# Redesigning a nanobody against LsrG, one substitution at a time

The target is the autoinducer 2-degrading protein LsrG, from bacteria.

Target sequence: MFVVIANIQVKPECVDAFRAACAENSRNSIQEPGCLRFDVLQQHDDPTKFALFEIYRQPEDFAAHKETAHYAVWAEQAAAMQAGPRSSAKFRKLYPEDGQP

Starting nanobody: QVQLQESGGGLVQPGGSLRLSCAASGSISSIYVIGWYRQVPGKERELVATIVRNGDTYFADSARGRFTISRGNAKNTVYLQMNNLKPEDTAVYYCWSRESADDFESTWGQGTQVTVSS

The two are predicted to dock like this:
């Protein structure tokens, strides 16, 4: 499994709009055949900070995700709402073993 | 650097149709995504429609079912077909593009006015 974790801080005035944009992106992303999980997380003590926790079958499925229209729309919206550069990292899932979240 | 030029705007009666064109100066096959935003003066611009290089499309709720978006490969142009136009569709329509999925710099056209009025 191929995991992507993205950390995004948004402008305070954009929090509600960013949640809506992420909800739409997550709803569409989980329908992709190669996307196994797409969690949108808001930091408990800072509502401007979000994390995306994404699981794909293979690295190629993450590349396919970035070729979707729903990702392209989200990426433009996110760029307008970000308070600074976002970060992301890619991981190989080690545990729990396959078949568990 | 890609340059975008919109055309096809104008005055139309409610219920009418218009087709907007966005001509790109560079190869359209090298452009990740092209789409349309619109803006009413004093308001934030809003998404209308997009098309990704693989042909996948997305429409805002206000456009879904009335508008279609397509690419003319031979003319290096993206078209927005707008049907059943309503006064609420009155705005300046901007073409925009992004050359790469990882590039956060967008290119914008200068805009074309669409006015829906009796």
């Amino acid at each position: 499994m191929f995991v992507v974790i993205a950390n995004i801080q948004v402008k305070p005035e954009c929090v509600d709009a960013f949640r809506a944009a992420c909800a739409e992106n997550s709803r569409n992303s989980i329908q992709e055949p190669g996307c196994l999980r797409f969690d949108v997380l808001q930091q408990h003590d800072d509502p401007t900070k979000f994390a995306l926790f994404e699981i794909y079958r293979q690295p190629e499925d993450f590349a396919a995700h970035k070729e979707t229209a729903h990702y392209a729309v989200w990426a433009e919206q996110a760029a307008a709402m970000q308070a600074g550069p976002r970060s992301s990292a890619k991981f190989r899932k080690l545990y729990p073993e396959d078949g568990q979240p | 650097q890609v340059q975008l030029q919109e055309s096809g705007g104008g005055l139309v009666q409610p219920g009418g149709s218009l087709r907007l064109s966005c001509a790109a100066s560079g190869s359209i096959s090298s452009i990740y995504v092209i789409g349309w935003y619109r803006q009413v003066p004093g308001k934030e611009r809003e998404l209308v429609a997009t098309i990704v290089r693989n042909g996948d499309t997305y429409f805002a709720d206000s456009a879904r079912g009335r508008f279609t978006i397509s690419r003319g490969n031979a003319k290096n142009t993206v078209y927005l077909q707008m049907n059943n136009l309503k006064p609420e569709d009155t705005a300046v329509y901007y073409c925009w593009s992004r050359e790469s999925a990882d590039d956060f710099e967008s290119t914008w056209g200068q805009g074309t006015q669409v006015t829906v009025s009796s």

Every structure and every binding effect described here was computed, not measured in a laboratory. Residues are numbered sequentially along each chain, not by an antibody scheme.

## 1. Phe104→Glu

Against the target, the Phe104→Glu mutant is predicted to perform better than the starting design. Position 104 lies in CDR3, at the edge of the interface. The binder's Phe104 only grazes the target's Ala79, and Glu104 touches Ala79 just as lightly while also reaching the target's Gln82. A charged side chain probably suits this exposed, partly polar edge better than a large aromatic ring with little to cover. Glu104 stays, and this mutant becomes the current lead.

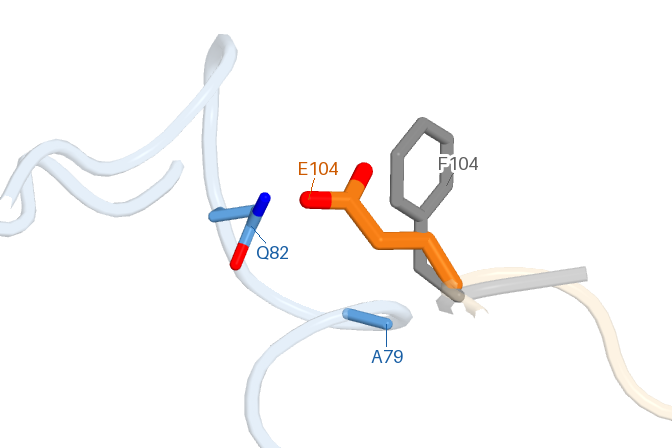
Phe104→Glu in close-up, with the old side chain in gray, the new one in orange and the target's Ala79 and Gln82 in blue. The close-ups each come from a single predicted structure, whose polar contacts are dashed; only those that persist from model to model count as bonds in the text.

## 2. Val52→Leu + Glu104→Tyr

Under Val52→Leu + Glu104→Tyr, binding to the target is predicted to be far worse. In the current lead, Val52 in CDR2 sits against the target's Ala69, while Glu104 lightly touches Ala79 and Gln82. With both substitutions in place, the model can no longer settle on a reliable placement for the binder, so there are no new contacts to interpret. Leucine is larger than valine, and tyrosine brings an aromatic ring back to position 104, but this mutant alone cannot say which change does the harm. The lead is unchanged.

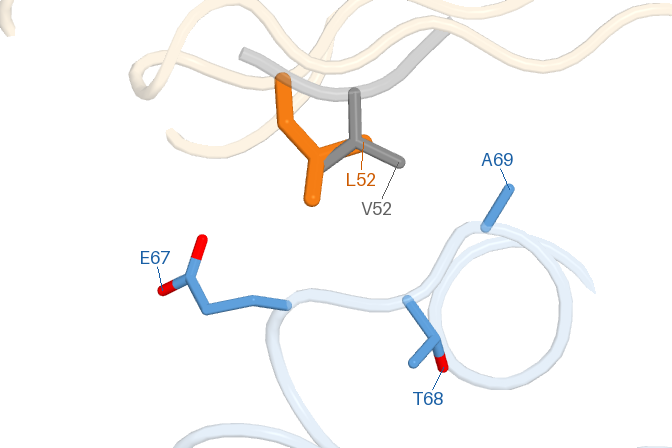
Val52→Leu in close-up, with the target's Glu67, Thr68 and Ala69.

## 3. Val52→Leu

On the matter of Val52→Leu alone, predicted binding suffers badly. Glu104 is kept this time, yet the placement of the binder is again unreliable and Val52's contact with the target's Ala69 cannot be recovered. The leucine is therefore enough by itself to cause a large predicted loss, although the effect of tyrosine at 104 remains unknown. A likely reason is size: valine fits beside the small Ala69, and a longer side chain may not. Val52 stays.

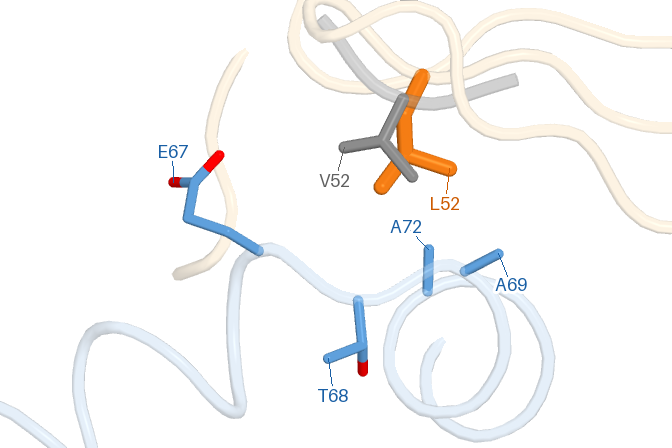
Val52→Leu in close-up, with the target's Glu67, Thr68, Ala69 and Ala72.

## 4. Tyr58→Trp + Ser106→Arg

Honestly, the Tyr58→Trp + Ser106→Arg mutant looks like an improvement, as far as the predictions go. Tyr58, in CDR2, hydrogen-bonds to the target's Glu24 and also touches Ala69, His70 and Val73; Trp58 keeps only the contact with Val73. In CDR3, Ser106 hardly meets the target's Glu76, whereas Arg106 forms a salt bridge with it. Tyr32 in CDR1 also loses its contacts with the side chains of Lys66 and Glu67. The new pairing of opposite charges may outweigh these losses, but the two substitutions are not tested separately. Both enter the current lead.

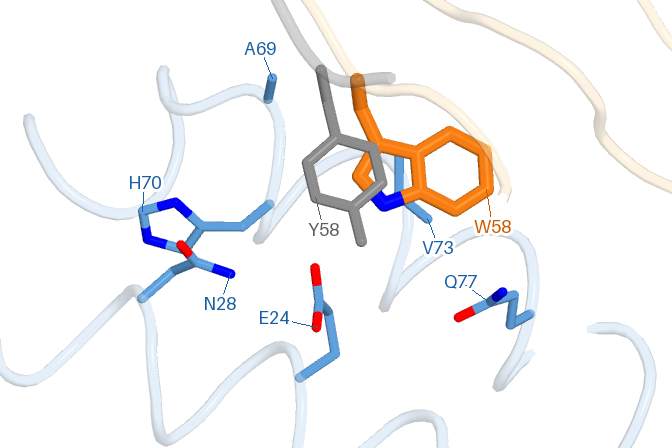
Tyr58→Trp in close-up, with the target's Glu24, Asn28, Ala69, His70, Val73 and Gln77.

## 5. Val33→Asn

If the binder undergoes Val33→Asn, its complex with the target is expected to form far less readily. Val33, in CDR1, rests against the target's Ala72, and Asn33 manages only a slight touch there. Elsewhere, the binder's Tyr37 gains contact with Glu76, while Val52 loses its contact with Thr68. The probable problem is polarity, since asparagine puts an amide where a nonpolar side chain had met a nonpolar alanine. Val33 stays in the lead.

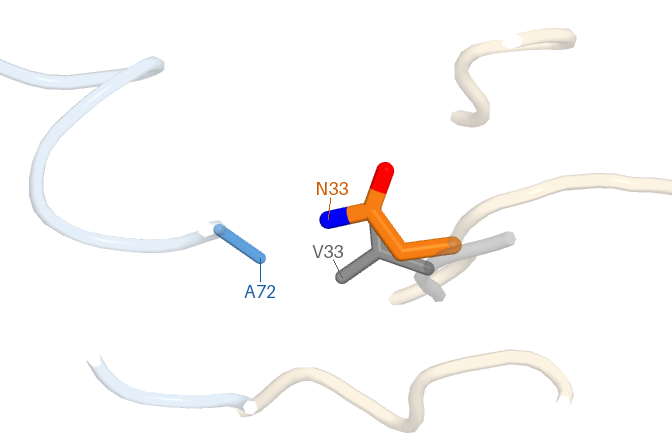
Val33→Asn in close-up, with the target's Ala72.

## 6. Arg53→Asn

Assessed next is Arg53→Asn; the binder is predicted to fall far short of the current lead. Arg53, in CDR2, forms a salt bridge with the target's Glu67. Asparagine is shorter and carries no charge, so it cannot replace that interaction, and the model finds no dependable placement for the mutant. Losing the positive charge opposite Glu67 is the likeliest explanation. Arg53 remains.

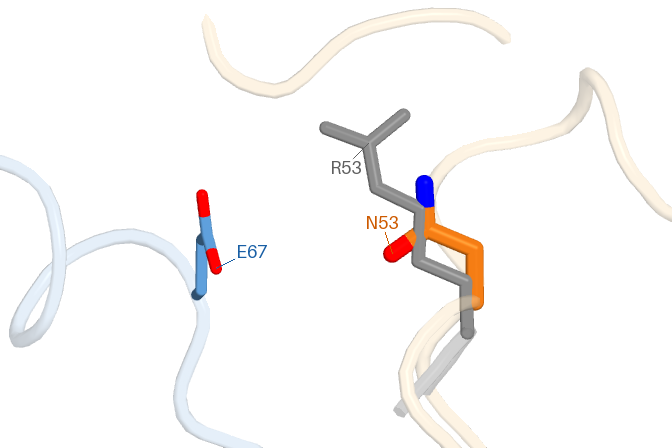
Arg53→Asn in close-up, with the target's Glu67.

## 7. Arg98→Leu

Against the target, the Arg98→Leu mutant is predicted to perform worse than the current lead, though the loss is not among the largest. Arg98, in CDR3, forms a salt bridge with the target's Glu76. Leu98 has no lasting contact with the target at all, and Val33 also loses its hold on Ala72. An uncharged, greasy side chain has little to offer an acidic residue, which probably accounts for the drop. Arg98 is kept.

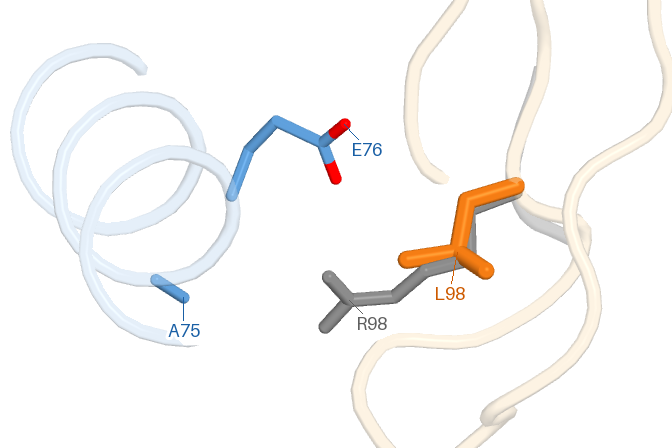
Arg98→Leu in close-up, with the target's Ala75 and Glu76.

## 8. Thr50→Leu

Under Thr50→Leu, binding to the target is predicted to be better. Thr50, in CDR2, makes only slight contact with the target's Val73, while Leu50 rests against both Ala72 and Val73. Around it, the binder's Leu47 moves from Val73 to Glu76, Ala101 gains contact with Lys66, and Val33 loses Ala72. Leucine's larger nonpolar side chain probably suits this nonpolar patch better than threonine does. Leu50 joins the current lead.

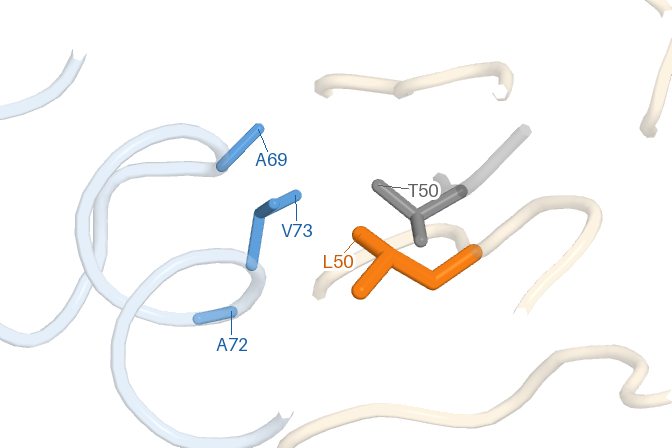
Thr50→Leu in close-up, with the target's Ala69, Ala72 and Val73.

## 9. Thr57→Val

On the matter of Thr57→Val, predicted binding is essentially unaffected. Position 57 is in CDR2, where threonine and valine alike make only marginal contact with the target's Ala69. Val52 shifts from Thr68 to Glu67, and Asp56 comes to rest against Ala69, with no clear net benefit. The two side chains are similar in size, and neither does much here, which fits the flat result. Thr57 stays.

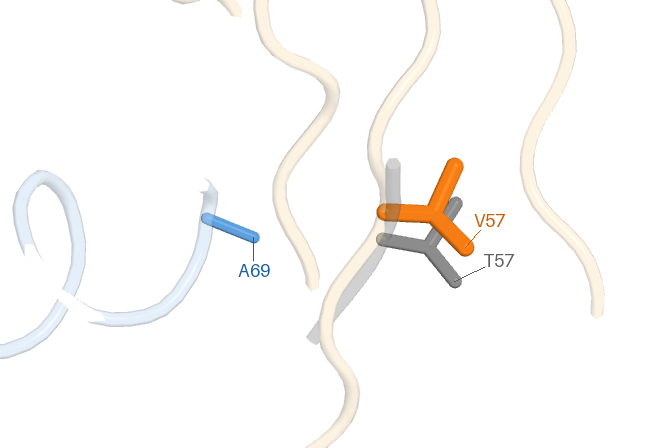
Thr57→Val in close-up, with the target's Ala69.

## 10. Leu50→Thr + Asp56→Asn

Honestly, the Leu50→Thr + Asp56→Asn mutant looks like a big step backward in the predictions. Thr50 returns to a slight touch on the target's Val73, giving up Leu50's contact with Ala72. Asp56, also in CDR2, lightly meets Thr68 and Ala69; Asn56 reaches only Ala69, and without a negative charge. Restoring threonine undoes the gain of mutant 8, so some loss is expected from that alone. How much the asparagine adds is not isolated. The lead keeps Leu50 and Asp56.

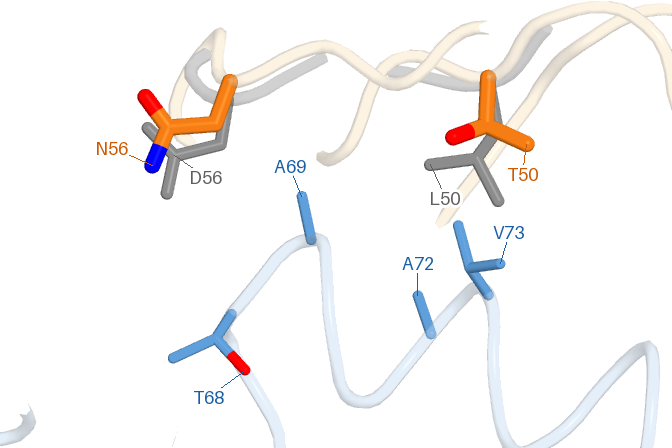
Leu50→Thr and Asp56→Asn in close-up, with the target's Thr68, Ala69, Ala72 and Val73.

## 11. Arg98→Lys

If the binder undergoes Arg98→Lys, its complex with the target is predicted to form more readily. Lys98 keeps the salt bridge with the target's Glu76, and Leu50 gains contact with Ala69. Both side chains are positively charged, so charge alone doesn't explain the improvement, and the contacts offer only that extra touch at Leu50 as a clue. Lys98 replaces Arg98 in the current lead.

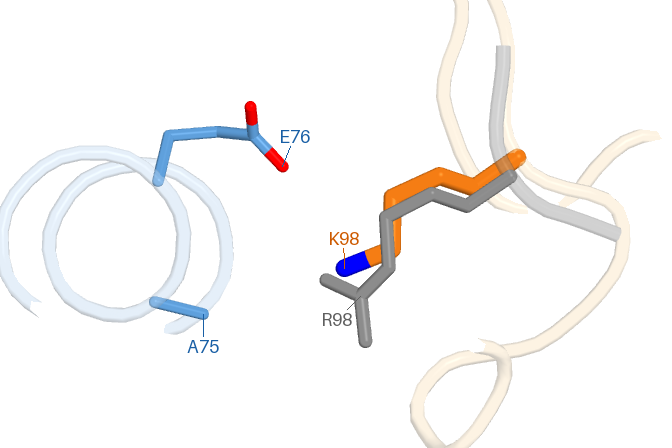
Arg98→Lys in close-up, with the target's Ala75 and Glu76.

## 12. Glu105→Asp

Assessed here is Glu105→Asp; the binder is predicted to perform like the current lead. Position 105 is in CDR3, but neither the glutamate nor the aspartate makes a lasting contact with the target. The substitution keeps the negative charge and merely shortens the side chain, so a neutral result is unsurprising. Glu105 stays.

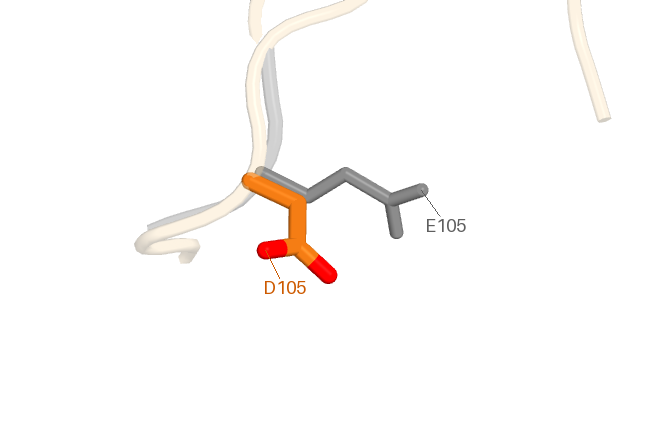
Glu105→Asp in close-up, with no target residue near enough to be drawn.

## 13. Arg53→Tyr + Lys98→Asp

Against the target, the Arg53→Tyr + Lys98→Asp mutant is predicted to perform far worse than the current lead. The lead has two salt bridges at these positions, Arg53 with the target's Glu67 and Lys98 with its Glu76. Tyrosine removes one positive charge, and aspartate turns the other into a negative charge facing an acidic residue, where repulsion is likely. The model gives no trustworthy placement, and this pair alone does not divide the blame. Arg53 and Lys98 both stay.

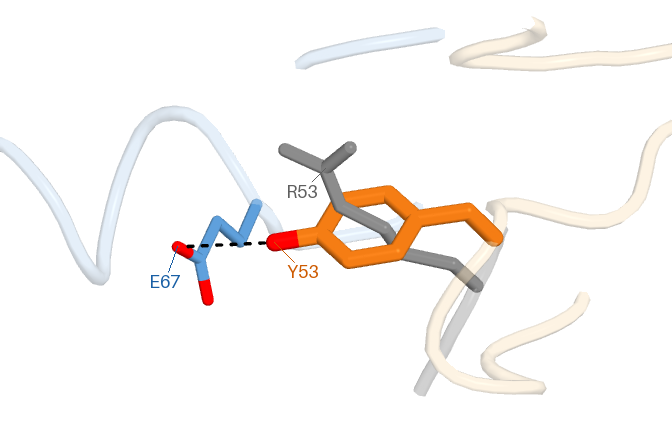
Arg53→Tyr in close-up, with the target's Glu67.

## 14. Arg106→Tyr

Under Arg106→Tyr, binding to the target is predicted to be far worse. Arg106 forms a salt bridge with the target's Glu76. Tyr106 still hydrogen-bonds to Glu76 and lies against it, but the salt bridge from Lys98 to the same glutamate disappears, as does Tyr32's contact with Glu67. Tyrosine's hydrogen bond is probably a poor substitute for a positive charge beside this acidic residue. Arg106 is retained.

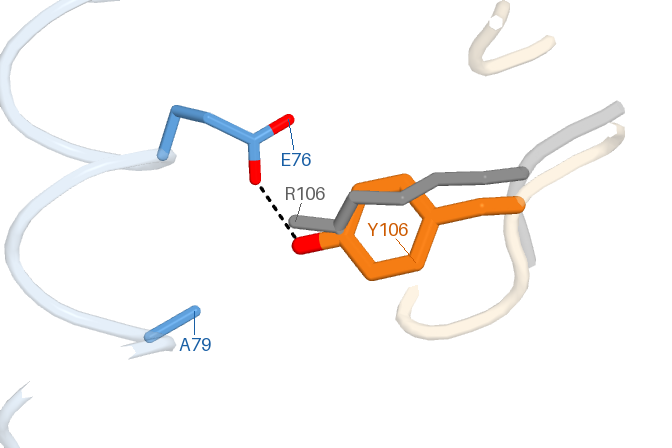
Arg106→Tyr in close-up, with the target's Glu76 and Ala79.

## 15. Asp56→Phe

On the matter of Asp56→Phe, predicted binding suffers severely. Asp56 makes only light contact with the target's Ala69 in the lead, while Phe56 settles against Thr68. Val52 moves from Thr68 to Glu67, and Tyr32 loses Glu67. These modest shifts don't fully explain so large a drop; swapping a small, charged side chain for a bulky aromatic one may disturb the loop's fit. Asp56 stays.

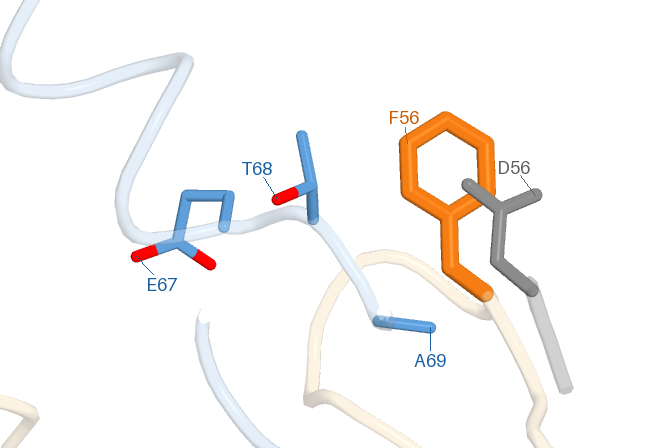
Asp56→Phe in close-up, with the target's Glu67, Thr68 and Ala69.

## 16. Leu50→Tyr

Honestly, the Leu50→Tyr mutant looks like a major step backward by prediction. Leu50 lies against the target's Ala69, Ala72 and Val73. With tyrosine there, the model has no reliable placement, so those contacts cannot be traced. Tyrosine is bulkier and carries a polar hydroxyl, and either feature may be unwelcome on this small, nonpolar patch. Leu50 remains.

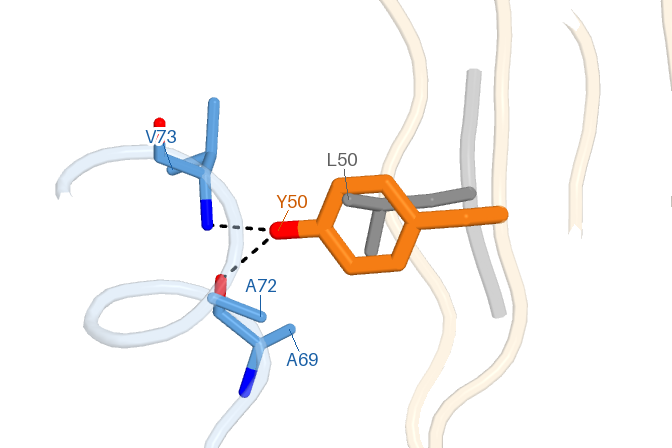
Leu50→Tyr in close-up, with the target's Ala69, Ala72 and Val73.

## 17. Arg53→Tyr

If the binder undergoes Arg53→Tyr by itself, its complex with the target is predicted to form less readily. Tyr53 exchanges the salt bridge with the target's Glu67 for a hydrogen bond and direct contact with the same residue. Asp56 gains a hydrogen bond to the backbone of Ala69, yet the result is still a loss, probably because tyrosine has no positive charge to offer Glu67. The drop is smaller than in mutant 13, which suggests that Lys98→Asp added to the damage there. Arg53 stays.

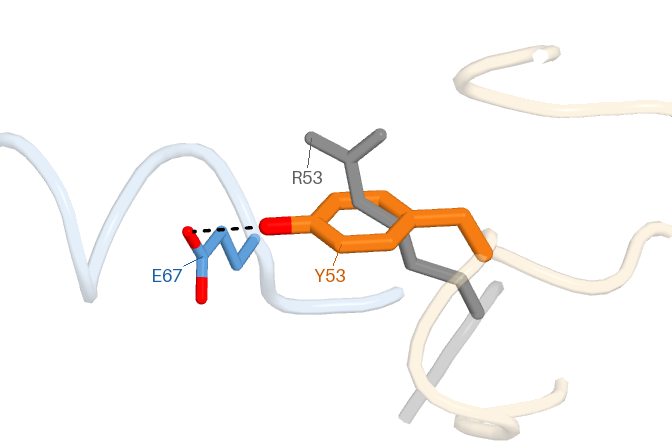
Arg53→Tyr in close-up, with the target's Glu67.

## 18. Val33→Leu + Leu50→Ser

Assessed together are Val33→Leu + Leu50→Ser; the binder is predicted to underperform the current lead by a wide margin. Leu33 rests against the target's Ala72 and Glu76, more than Val33's faint touch on Ala72. Ser50, however, loses all of Leu50's contacts with Ala69, Ala72 and Val73. Serine is small and polar, so the emptied nonpolar patch is a plausible cause, but Val33→Leu is never tested alone. The lead keeps Val33 and Leu50.

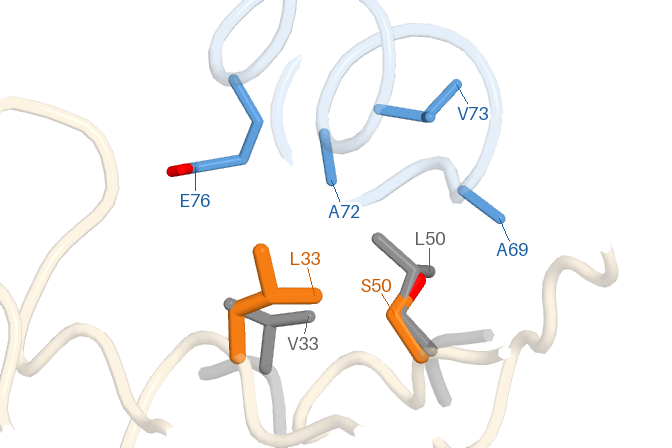
Val33→Leu and Leu50→Ser in close-up, with the target's Ala69, Ala72, Val73 and Glu76.

## 19. Lys98→His

Against the target, the Lys98→His mutant is predicted to perform worse than the current lead. Lys98's salt bridge with the target's Glu76 becomes a hydrogen bond from His98, and Tyr32 loses its contacts with Glu67 and Ala72. Histidine is largely uncharged near neutral pH, so it probably answers the glutamate less strongly than lysine. Lys98 stays.

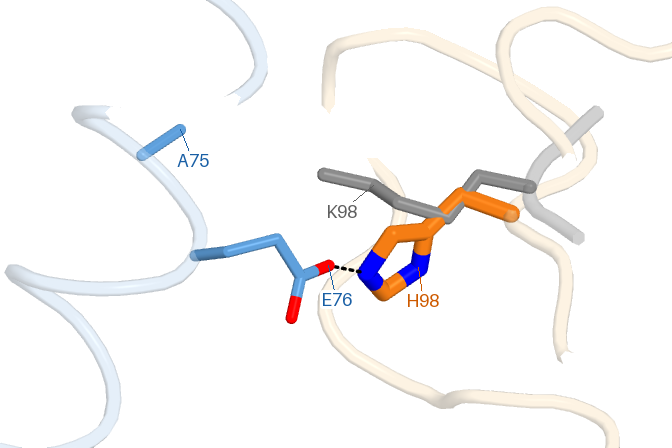
Lys98→His in close-up, with the target's Ala75 and Glu76.

## The final design

The best design overall is the lead set by mutant 11. It carries Thr50→Leu, Tyr58→Trp, Arg98→Lys, Phe104→Glu and Ser106→Arg, and is predicted to bind far better than the starting nanobody.

Final nanobody: QVQLQESGGGLVQPGGSLRLSCAASGSISSIYVIGWYRQVPGKERELVALIVRNGDTWFADSARGRFTISRGNAKNTVYLQMNNLKPEDTAVYYCWSKESADDEERTWGQGTQVTVSS

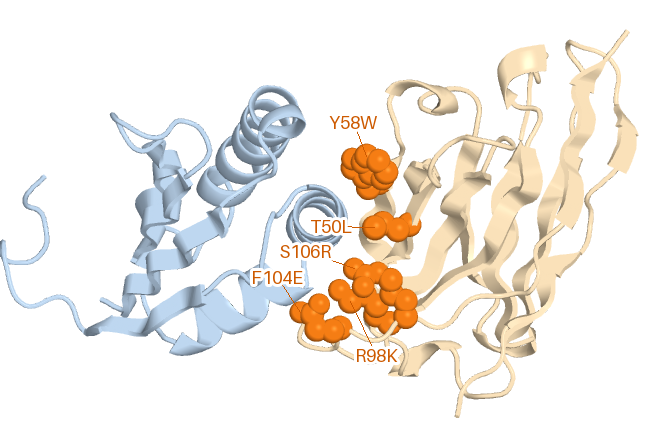
The whole final complex, with the target in pale blue, the binder in pale orange and the side chains that differ from the start shown as orange spheres.

## What this target wants from a binder

The predictions favor positive charge opposite the target's two acidic residues. Arg53 faces Glu67, and both asparagine and tyrosine lose ground there. Lys98 and Arg106 face Glu76. At 98, lysine is favored over arginine, while leucine and histidine fall behind; at 106, tyrosine is much worse than arginine. Arginine's own gain at 106 arrived together with Trp58, so neither can claim it outright.

Between these charges lies a small nonpolar patch formed by Ala69, Ala72 and Val73. It favors a mid-sized, greasy side chain at position 50: leucine beats threonine, and tyrosine is predicted to be far worse. Serine also does badly, though only in a paired test. Valine is the safer choice at 52, where leucine is harmful, and at 33, where asparagine is. Leucine at 33 remains unresolved.

At the margins, glutamate is favored over phenylalanine at 104, and Asp56 is best not replaced by phenylalanine. Positions 57 and 105 tolerate the conservative changes tried. The things to avoid are losing a positive charge near Glu67 or Glu76, and placing polar or oversized side chains against the nonpolar patch.